The target is ribonucleoside-diphosphate reductase from Enterovirga sp. DB1703, possibly a single domain of it. The site combines an exposed, arginine-rich strand with neighbouring loops and a hydrophobic patch where sheet meets helix.

Target sequence: MTRSRLPQRRICERFDMTRGNIGYAVTVGFDGSSPREIFVSTHRNTGEMTALARDAAILASLALQYGCPLHVMQAALTRESDGTAAGLAGAVIDQIIERGIAA

Starting binder, 92 residues: SKLYEELQEKFDEFVDLFEEKYGNLPEFKGNPKKLAEAMNEFAEKVAKEEGIEEPGIGYEEDIDGEPYFNKRIPRDPEKALELVKILIKRLQ

The two are predicted to dock like this:
Amino acid sequence: MTRSRLPQRRICERFDMTRGNIGYAVTVGFDGSSPREIFVSTHRNTGEMTALARDAAILASLALQYGCPLHVMQAALTRESDGTAAGLAGAVIDQIIERGIAA
Amino acid sequence: SKLYEELQEKFDEFVDLFEEKYGNLPEFKGNPKKLAEAMNEFAEKVAKEEGIEEPGIGYEEDIDGEPYFNKRIPRDPEKALELVKILIKRLQ
């Protein structure tokens, strides 16, 4: 299993989202037309929530680079009984897919 | 998606040309973050002249600590490609 790394010159898309009264900036980096990395940042004070958001984005980026499609991650992550994302990672991935970023 | 691939290729060409032309100046040599700031200023100026939105060029580190140049795309990637082609022409 080989990790697909991104080039040193990358095209990115960025959008903002809100969850639980916290604003997040989500950046999706590409290798050609393929999404291969996700960054999540916030302007709120630092803390455990910030670290959890960053770690989730790092793990999602590694998964993408090792070949896990976004829709597989979406299906695997925790859901509420109504089908909506239970956590930030799922909400971010839902937004990326809904916006058509991951074609 | 072929549009994103072409955009990446042209951005790569732009960065190569900008580095070739300006990368050895004393204020930029060994300072790629400052070079990226200059790229962004140049792109913003040309974008204003052409009436095209330029959401930015940066120099950042990935999850492995590897540095990279990035170009954020606007909602109209065809216009983004048009701008990068103009930037290349202005450097030549």

All structures and binding effects here come from computation, not measurement. Each design changes the template, the best sequence so far. Residues belong to the binder unless marked as the target's.

At the start, the binder's second strand pairs with the backbone of target Gln8, Arg10 and Cys12. Its first helix lies against target Arg9, Ile11 and Phe30, and a loop places Ile63 on the hydrophobic patch.

## Design 1: positions 5 and 68

Binding with Glu5Asp and Tyr68Lys is predicted to worsen sharply. In the template, Glu5 touches target Gly32, and Tyr68, on the pairing strand, rests against target Gln8 and Arg10. The variant has no reliable pose, so its contacts are unknown. Placing a positive lysine beside an arginine is one plausible cost.

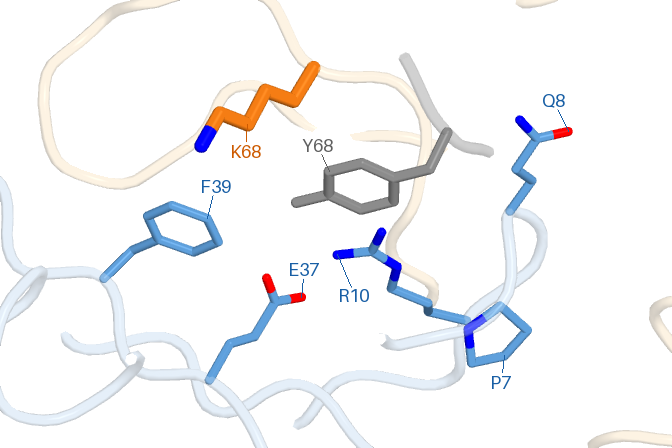
Tyr68Lys near target Gln8 and Arg10, overlaid on the template's pose, with the old side chain gray, the new one orange and target residues blue. Dashes in these pictures mark polar contacts in a single prediction; some don't hold up in repeat predictions, and the text doesn't count them.

## Design 2: positions 4, 7, 8 and 61

Tyr4Asp, Leu7Met, Gln8Ala and Glu61Gln compute as far worse than the template, with no dependable placement. On the first helix, Tyr4 packs against target Phe30 and hydrogen-bonds to target Glu13, Leu7 covers target Ile11, and Gln8 hydrogen-bonds to the backbone of target Gly32. Glu61 only grazes target Phe39. Aspartate could repel the target's glutamate, and alanine's side chain cannot hydrogen-bond.

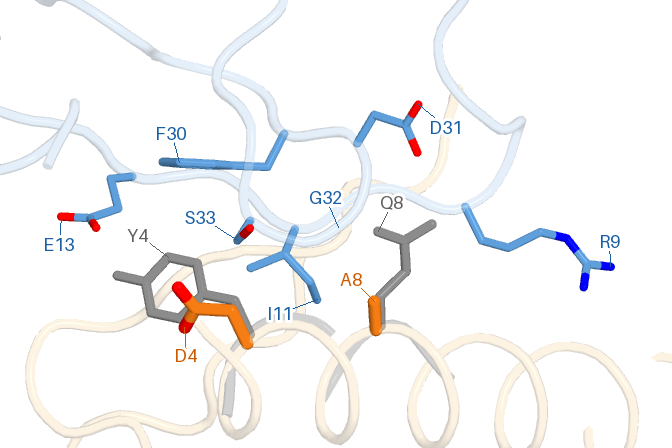
Tyr4Asp and Gln8Ala near target Glu13, Phe30 and Gly32, overlaid on the template's pose.

## Design 3: positions 12 and 64

Here is the prediction for Asp12Gln with Asp64Glu: much weaker binding. Asp12 forms a salt bridge with target Arg9, while Asp64, in the loop, bridges target Arg3 and Arg5. Glutamine removes one charge, and glutamate holds the other farther out. With no trustworthy pose, the two effects cannot be separated.

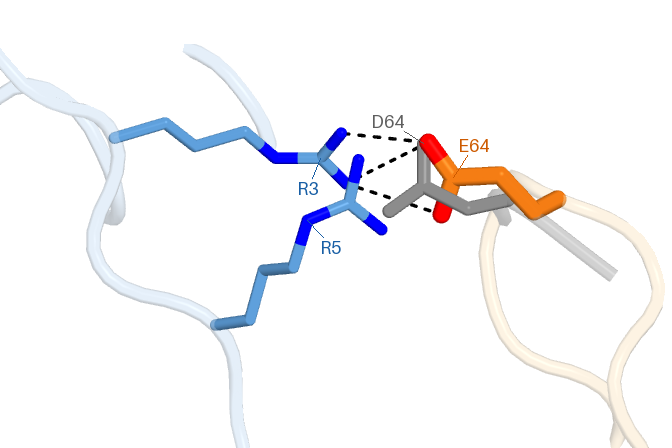
Asp64Glu with target Arg3 and Arg5.

## Design 4: positions 4 and 7

The Tyr4Trp and Leu7Phe variant is expected to lose affinity. The original residues fit against target Ile11, Glu13 and Phe30, and the variant cannot be placed with confidence. Larger rings may crowd this end of the helix, and tryptophan lacks tyrosine's hydrogen-bonding hydroxyl.

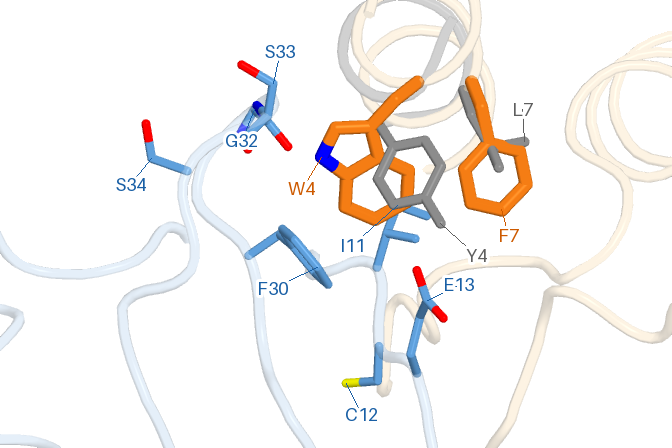
Tyr4Trp and Leu7Phe near target Ile11, Glu13 and Phe30, overlaid on the template's pose.

## Design 5: positions 16, 64, 70 and 75

Once Asp16Tyr, Asp64Asn, Asn70Tyr and Arg75Trp are in the sequence, predicted affinity is far lower, and the pose is uncertain. The first two changes remove acids that pair with target Arg9, Arg3 and Arg5. Asn70 originally touches target Cys12, and Arg75 lies near target Arg99. Any relief of that repulsion may be outweighed by the missing salt bridges.

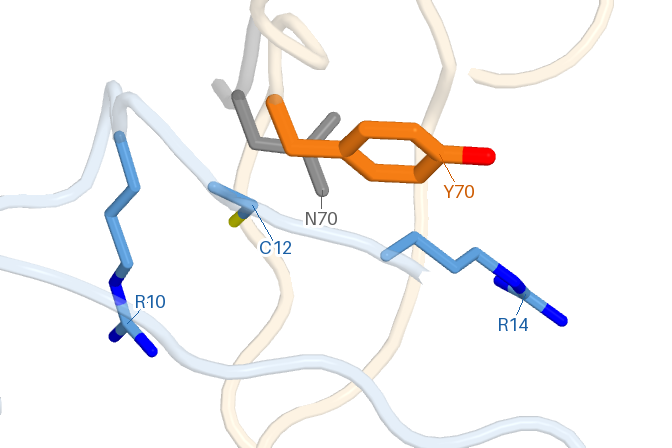
Asn70Tyr with target Arg10, Cys12 and Arg14.

## Design 6: positions 19 and 67

Binding with Glu19Gln and Pro67Gln drops steeply in the model, which finds no convincing pose. Glu19 is another helix acid paired with target Arg9, whereas Pro67 merely brushes target Gln8. Glutamine keeps glutamate's shape without its charge, suggesting that the charge matters, though replacing proline could also alter the strand.

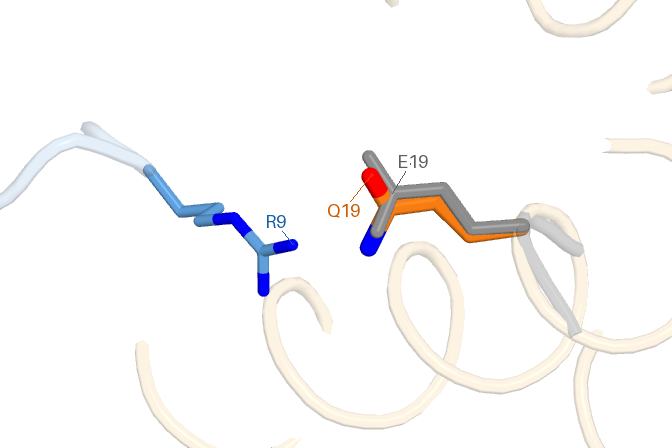
Glu19Gln beside target Arg9, overlaid on the template's pose.

## Design 7: positions 12 and 69

Asp12Arg and Phe69Tyr compute as roughly equivalent to the template. Arg12 gives up the salt bridge and backbone hydrogen bond to target Arg9 but packs against it. Tyr69 keeps the strand pairing and also leans on that arginine. The Asp12 bridge therefore looks dispensable, perhaps because other acids remain nearby. The starting design stays the template.

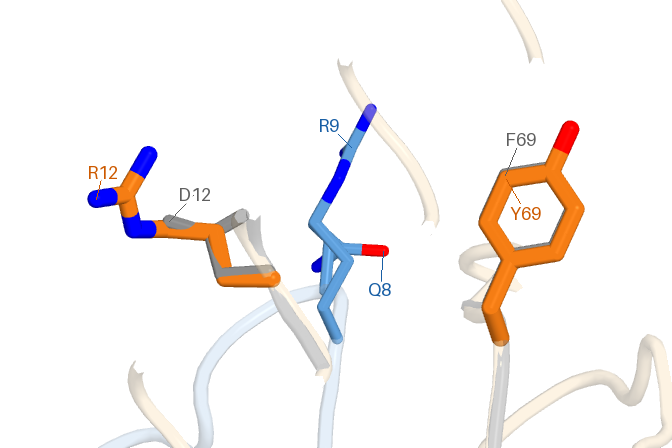
Phe69Tyr and Asp12Arg with target Gln8 and Arg9.

## Design 8: positions 16 and 64

For Asp16Trp with Asp64Trp, the forecast is much poorer binding, without a credible pose. Bulky, neutral rings replace the acids facing target Arg9, Arg3 and Arg5. Tryptophan can stack on arginine, but here that apparently does not replace charge pairing.

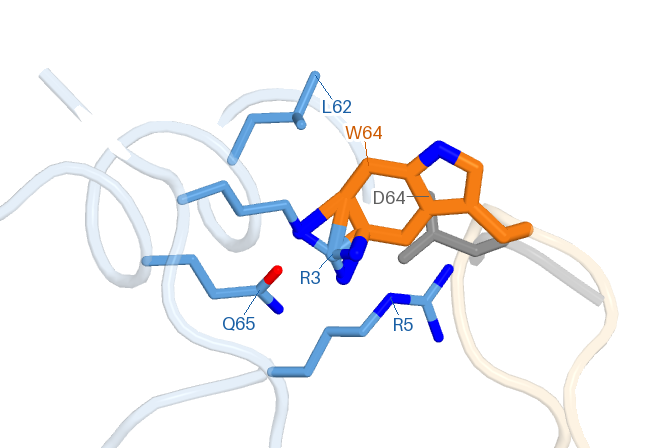
Asp64Trp with target Arg3, Arg5, Leu62 and Gln65.

## Design 9: positions 5, 16, 61 and 62

The variant with Glu5Asp, Asp16Phe, Glu61Gln and Asp62Glu is expected to lose much of its affinity, and its placement is unresolved. Phe16 cannot form a salt bridge with target Arg9, and Glu62 lengthens the acid paired with target Arg10. All the aromatic replacements of Asp16 accompany large predicted losses, though always alongside other changes.

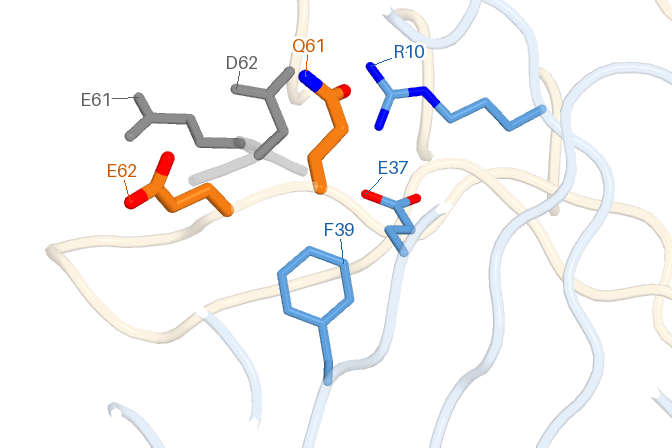
Asp62Glu and Glu61Gln near target Arg10, Glu37 and Phe39, overlaid on the template's pose.

## Design 10: positions 71 and 72

Once Lys71Phe and Arg72Tyr are in place, predicted affinity is higher. Phe71 keeps the backbone hydrogen bonds to target Arg10 and Cys12 and adds packing on target Ile11. Tyr72 still lies against target Cys12 and Arg14, but without the clash of positive charges. Better hydrophobic coverage and less repulsion probably both help, even as Asp12 loses its bonds to target Arg9. This design becomes the template.

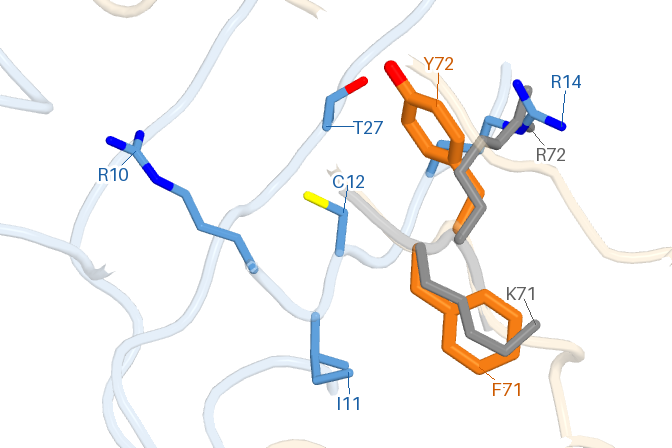
Lys71Phe and Arg72Tyr with target Ile11, Cys12 and Arg14.

## Design 11: positions 11 and 63

Binding with Phe11Leu and Ile63Ala is predicted to fall far below the template's, and no firm pose emerges. Phe11 covers target Arg9 and Ile11, while Ile63 sits on target Phe39, Ile58 and Leu62. Shrinking both probably leaves nonpolar surface uncovered in two places.

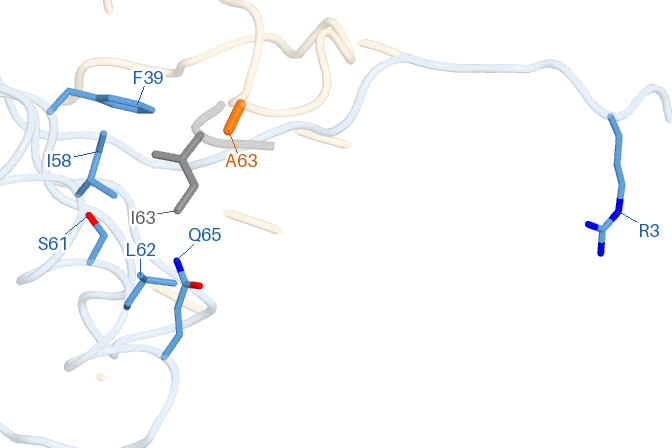
Ile63Ala with target Phe39, Ile58 and Leu62.

## Design 12: positions 11, 16, 55 and 67

Phe11Ile, Asp16Glu, Pro55Glu and Pro67Tyr compute as worse than the template. Ile11 still touches target Ile11 but no longer reaches target Arg9. Glu16 keeps its salt bridge, Glu55 gains a backbone hydrogen bond to target Arg14, and Tyr67 makes no lasting contact. Elsewhere, Tyr4 leaves target Phe30 and Phe71 leaves target Ile11. The lost aromatic packing may outweigh the polar gain.

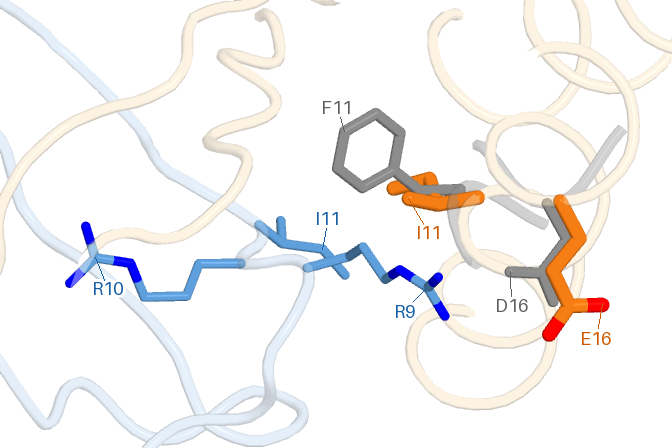
Phe11Ile and Asp16Glu with target Arg9, Arg10 and Ile11.

## Design 13: positions 73 and 75

With Ile73Val and Arg75Lys, the model points to tighter binding. Val73, just past the pairing strand, keeps its backbone bond to target Cys12 but sheds packing on target Ile11 and Glu13. Position 75 has no steady contact before or after. Gln8 picks up packing on target Ile11 and a hydrogen bond to target Gly32, so the helix may settle better, but the changed residues' own contacts do not explain the gain. This is the new template.

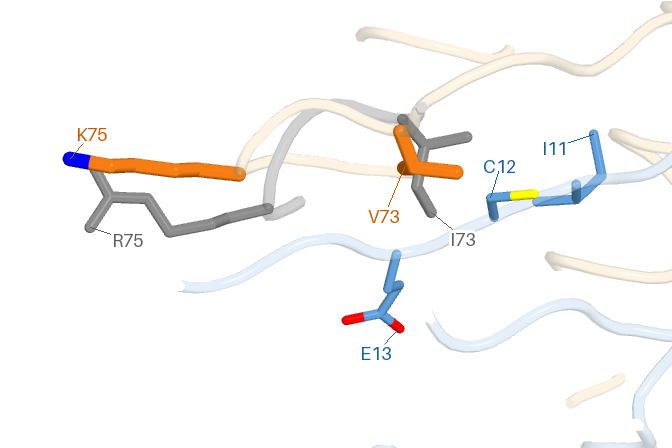
Ile73Val and Arg75Lys with target Ile11, Cys12 and Glu13.

## Design 14: positions 7 and 15

The Leu7Asn and Val15Ile variant is expected to lose a great deal of affinity. Both helix positions keep their partners, target Ile11 and Arg9 respectively, but polar asparagine is probably a poor match for isoleucine. Gln8's bond to target Gly32 disappears, and Asp12 lacks its salt bridge.

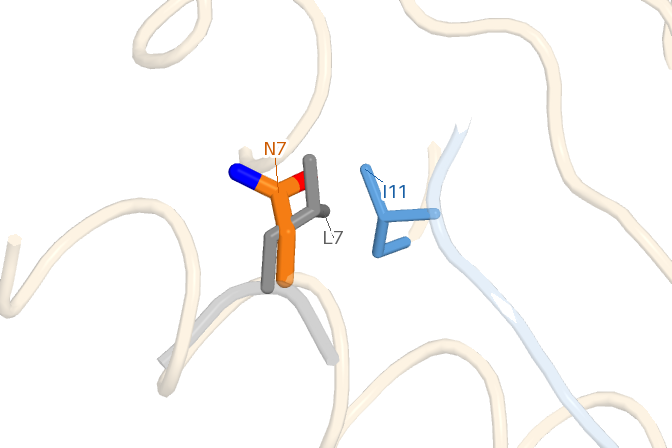
Leu7Asn with target Ile11.

## Design 15: positions 32, 67, 68 and 80

Once Pro32Leu, Pro67Phe, Tyr68Val and Ala80Leu are introduced, predicted affinity rises. Val68 packs on target Gln8 and Arg10 as tyrosine did, so no ring is required there. The other three new residues have no steady target contact. Ile63 gains a backbone hydrogen bond to target Glu37 and packs on it and on target Ser61, while Gln8 and Phe11 leave target Ile11. Valine's preference for strands may help seat the nearby loop, but no single change can be credited. All four carry forward.

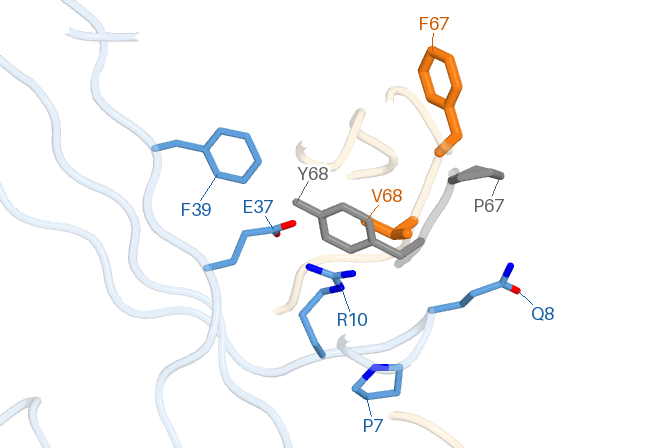
Tyr68Val and Pro67Phe with target Gln8, Arg10, Glu37 and Phe39.

## Design 16: positions 4 and 70

Binding with Tyr4Arg and Asn70Gln is predicted to worsen greatly. Arg4 still touches target Ile11 and Phe30, forms a salt bridge with target Glu13 and hydrogen-bonds to the backbone of target Ile101. Gln70 stays on target Cys12. However, Gln8 loses its bond to target Gly32, and Asp12 its bonds to target Arg9. The new salt bridge may be poor compensation for tyrosine's fit.

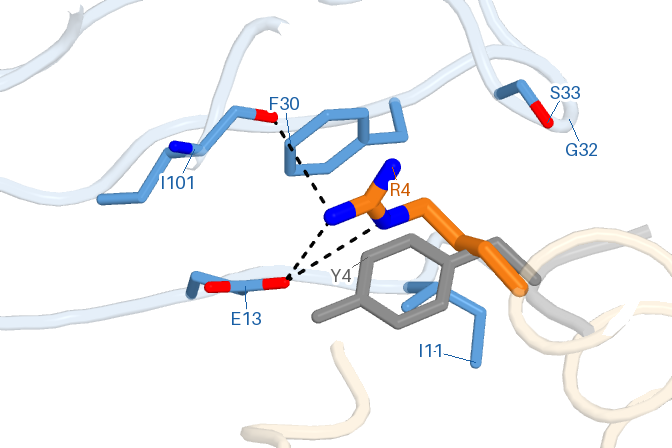
Tyr4Arg with target Ile11, Glu13, Phe30 and Ile101.

## What the predictions favor

The best overall is design 15, which also carries the changes from designs 10 and 13. It has a confidently modelled interface and far better predicted binding than the start.

Final binder: SKLYEELQEKFDEFVDLFEEKYGNLPEFKGNLKKLAEAMNEFAEKVAKEEGIEEPGIGYEEDIDGEFVFNFYVPKDPEKLLELVKILIKRLQ

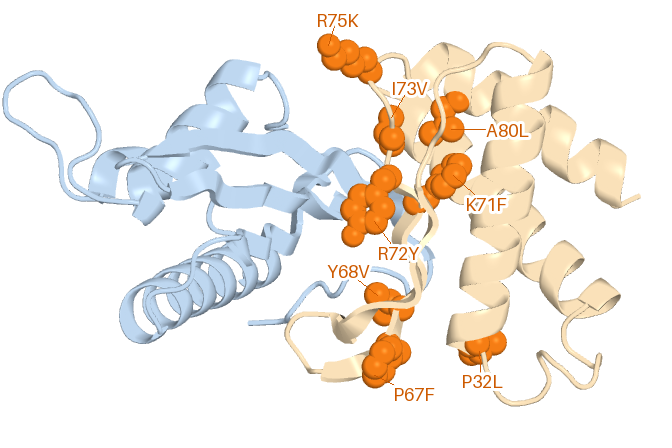
The final complex, with the target pale blue, the binder pale orange and side chains that differ from the start as orange spheres.

Because changes always come in groups, preferences at single positions are inferences. The predictions favor a binder that pairs through the backbones of residues 69, 71 and 73 with target Gln8, Arg10 and Cys12. Along that stretch, they favor uncharged side chains: valine at 68 and 73, phenylalanine at 71 against target Ile11, and tyrosine at 72 beside target Arg14.

They also favor keeping the packing of Tyr4 on target Phe30, Leu7 on target Ile11, Phe11 on target Arg9 and Ile63 on the hydrophobic patch. Acids suit positions 16 and 19, facing target Arg9, and aspartate suits 64, facing target Arg3 and Arg5, while position 12 is more tolerant. The changes to avoid are removing the acids at 16, 19 and 64, putting positive charge at 68 or 72, and making the packing residues smaller, more polar or, at 4 and 7, bulkier.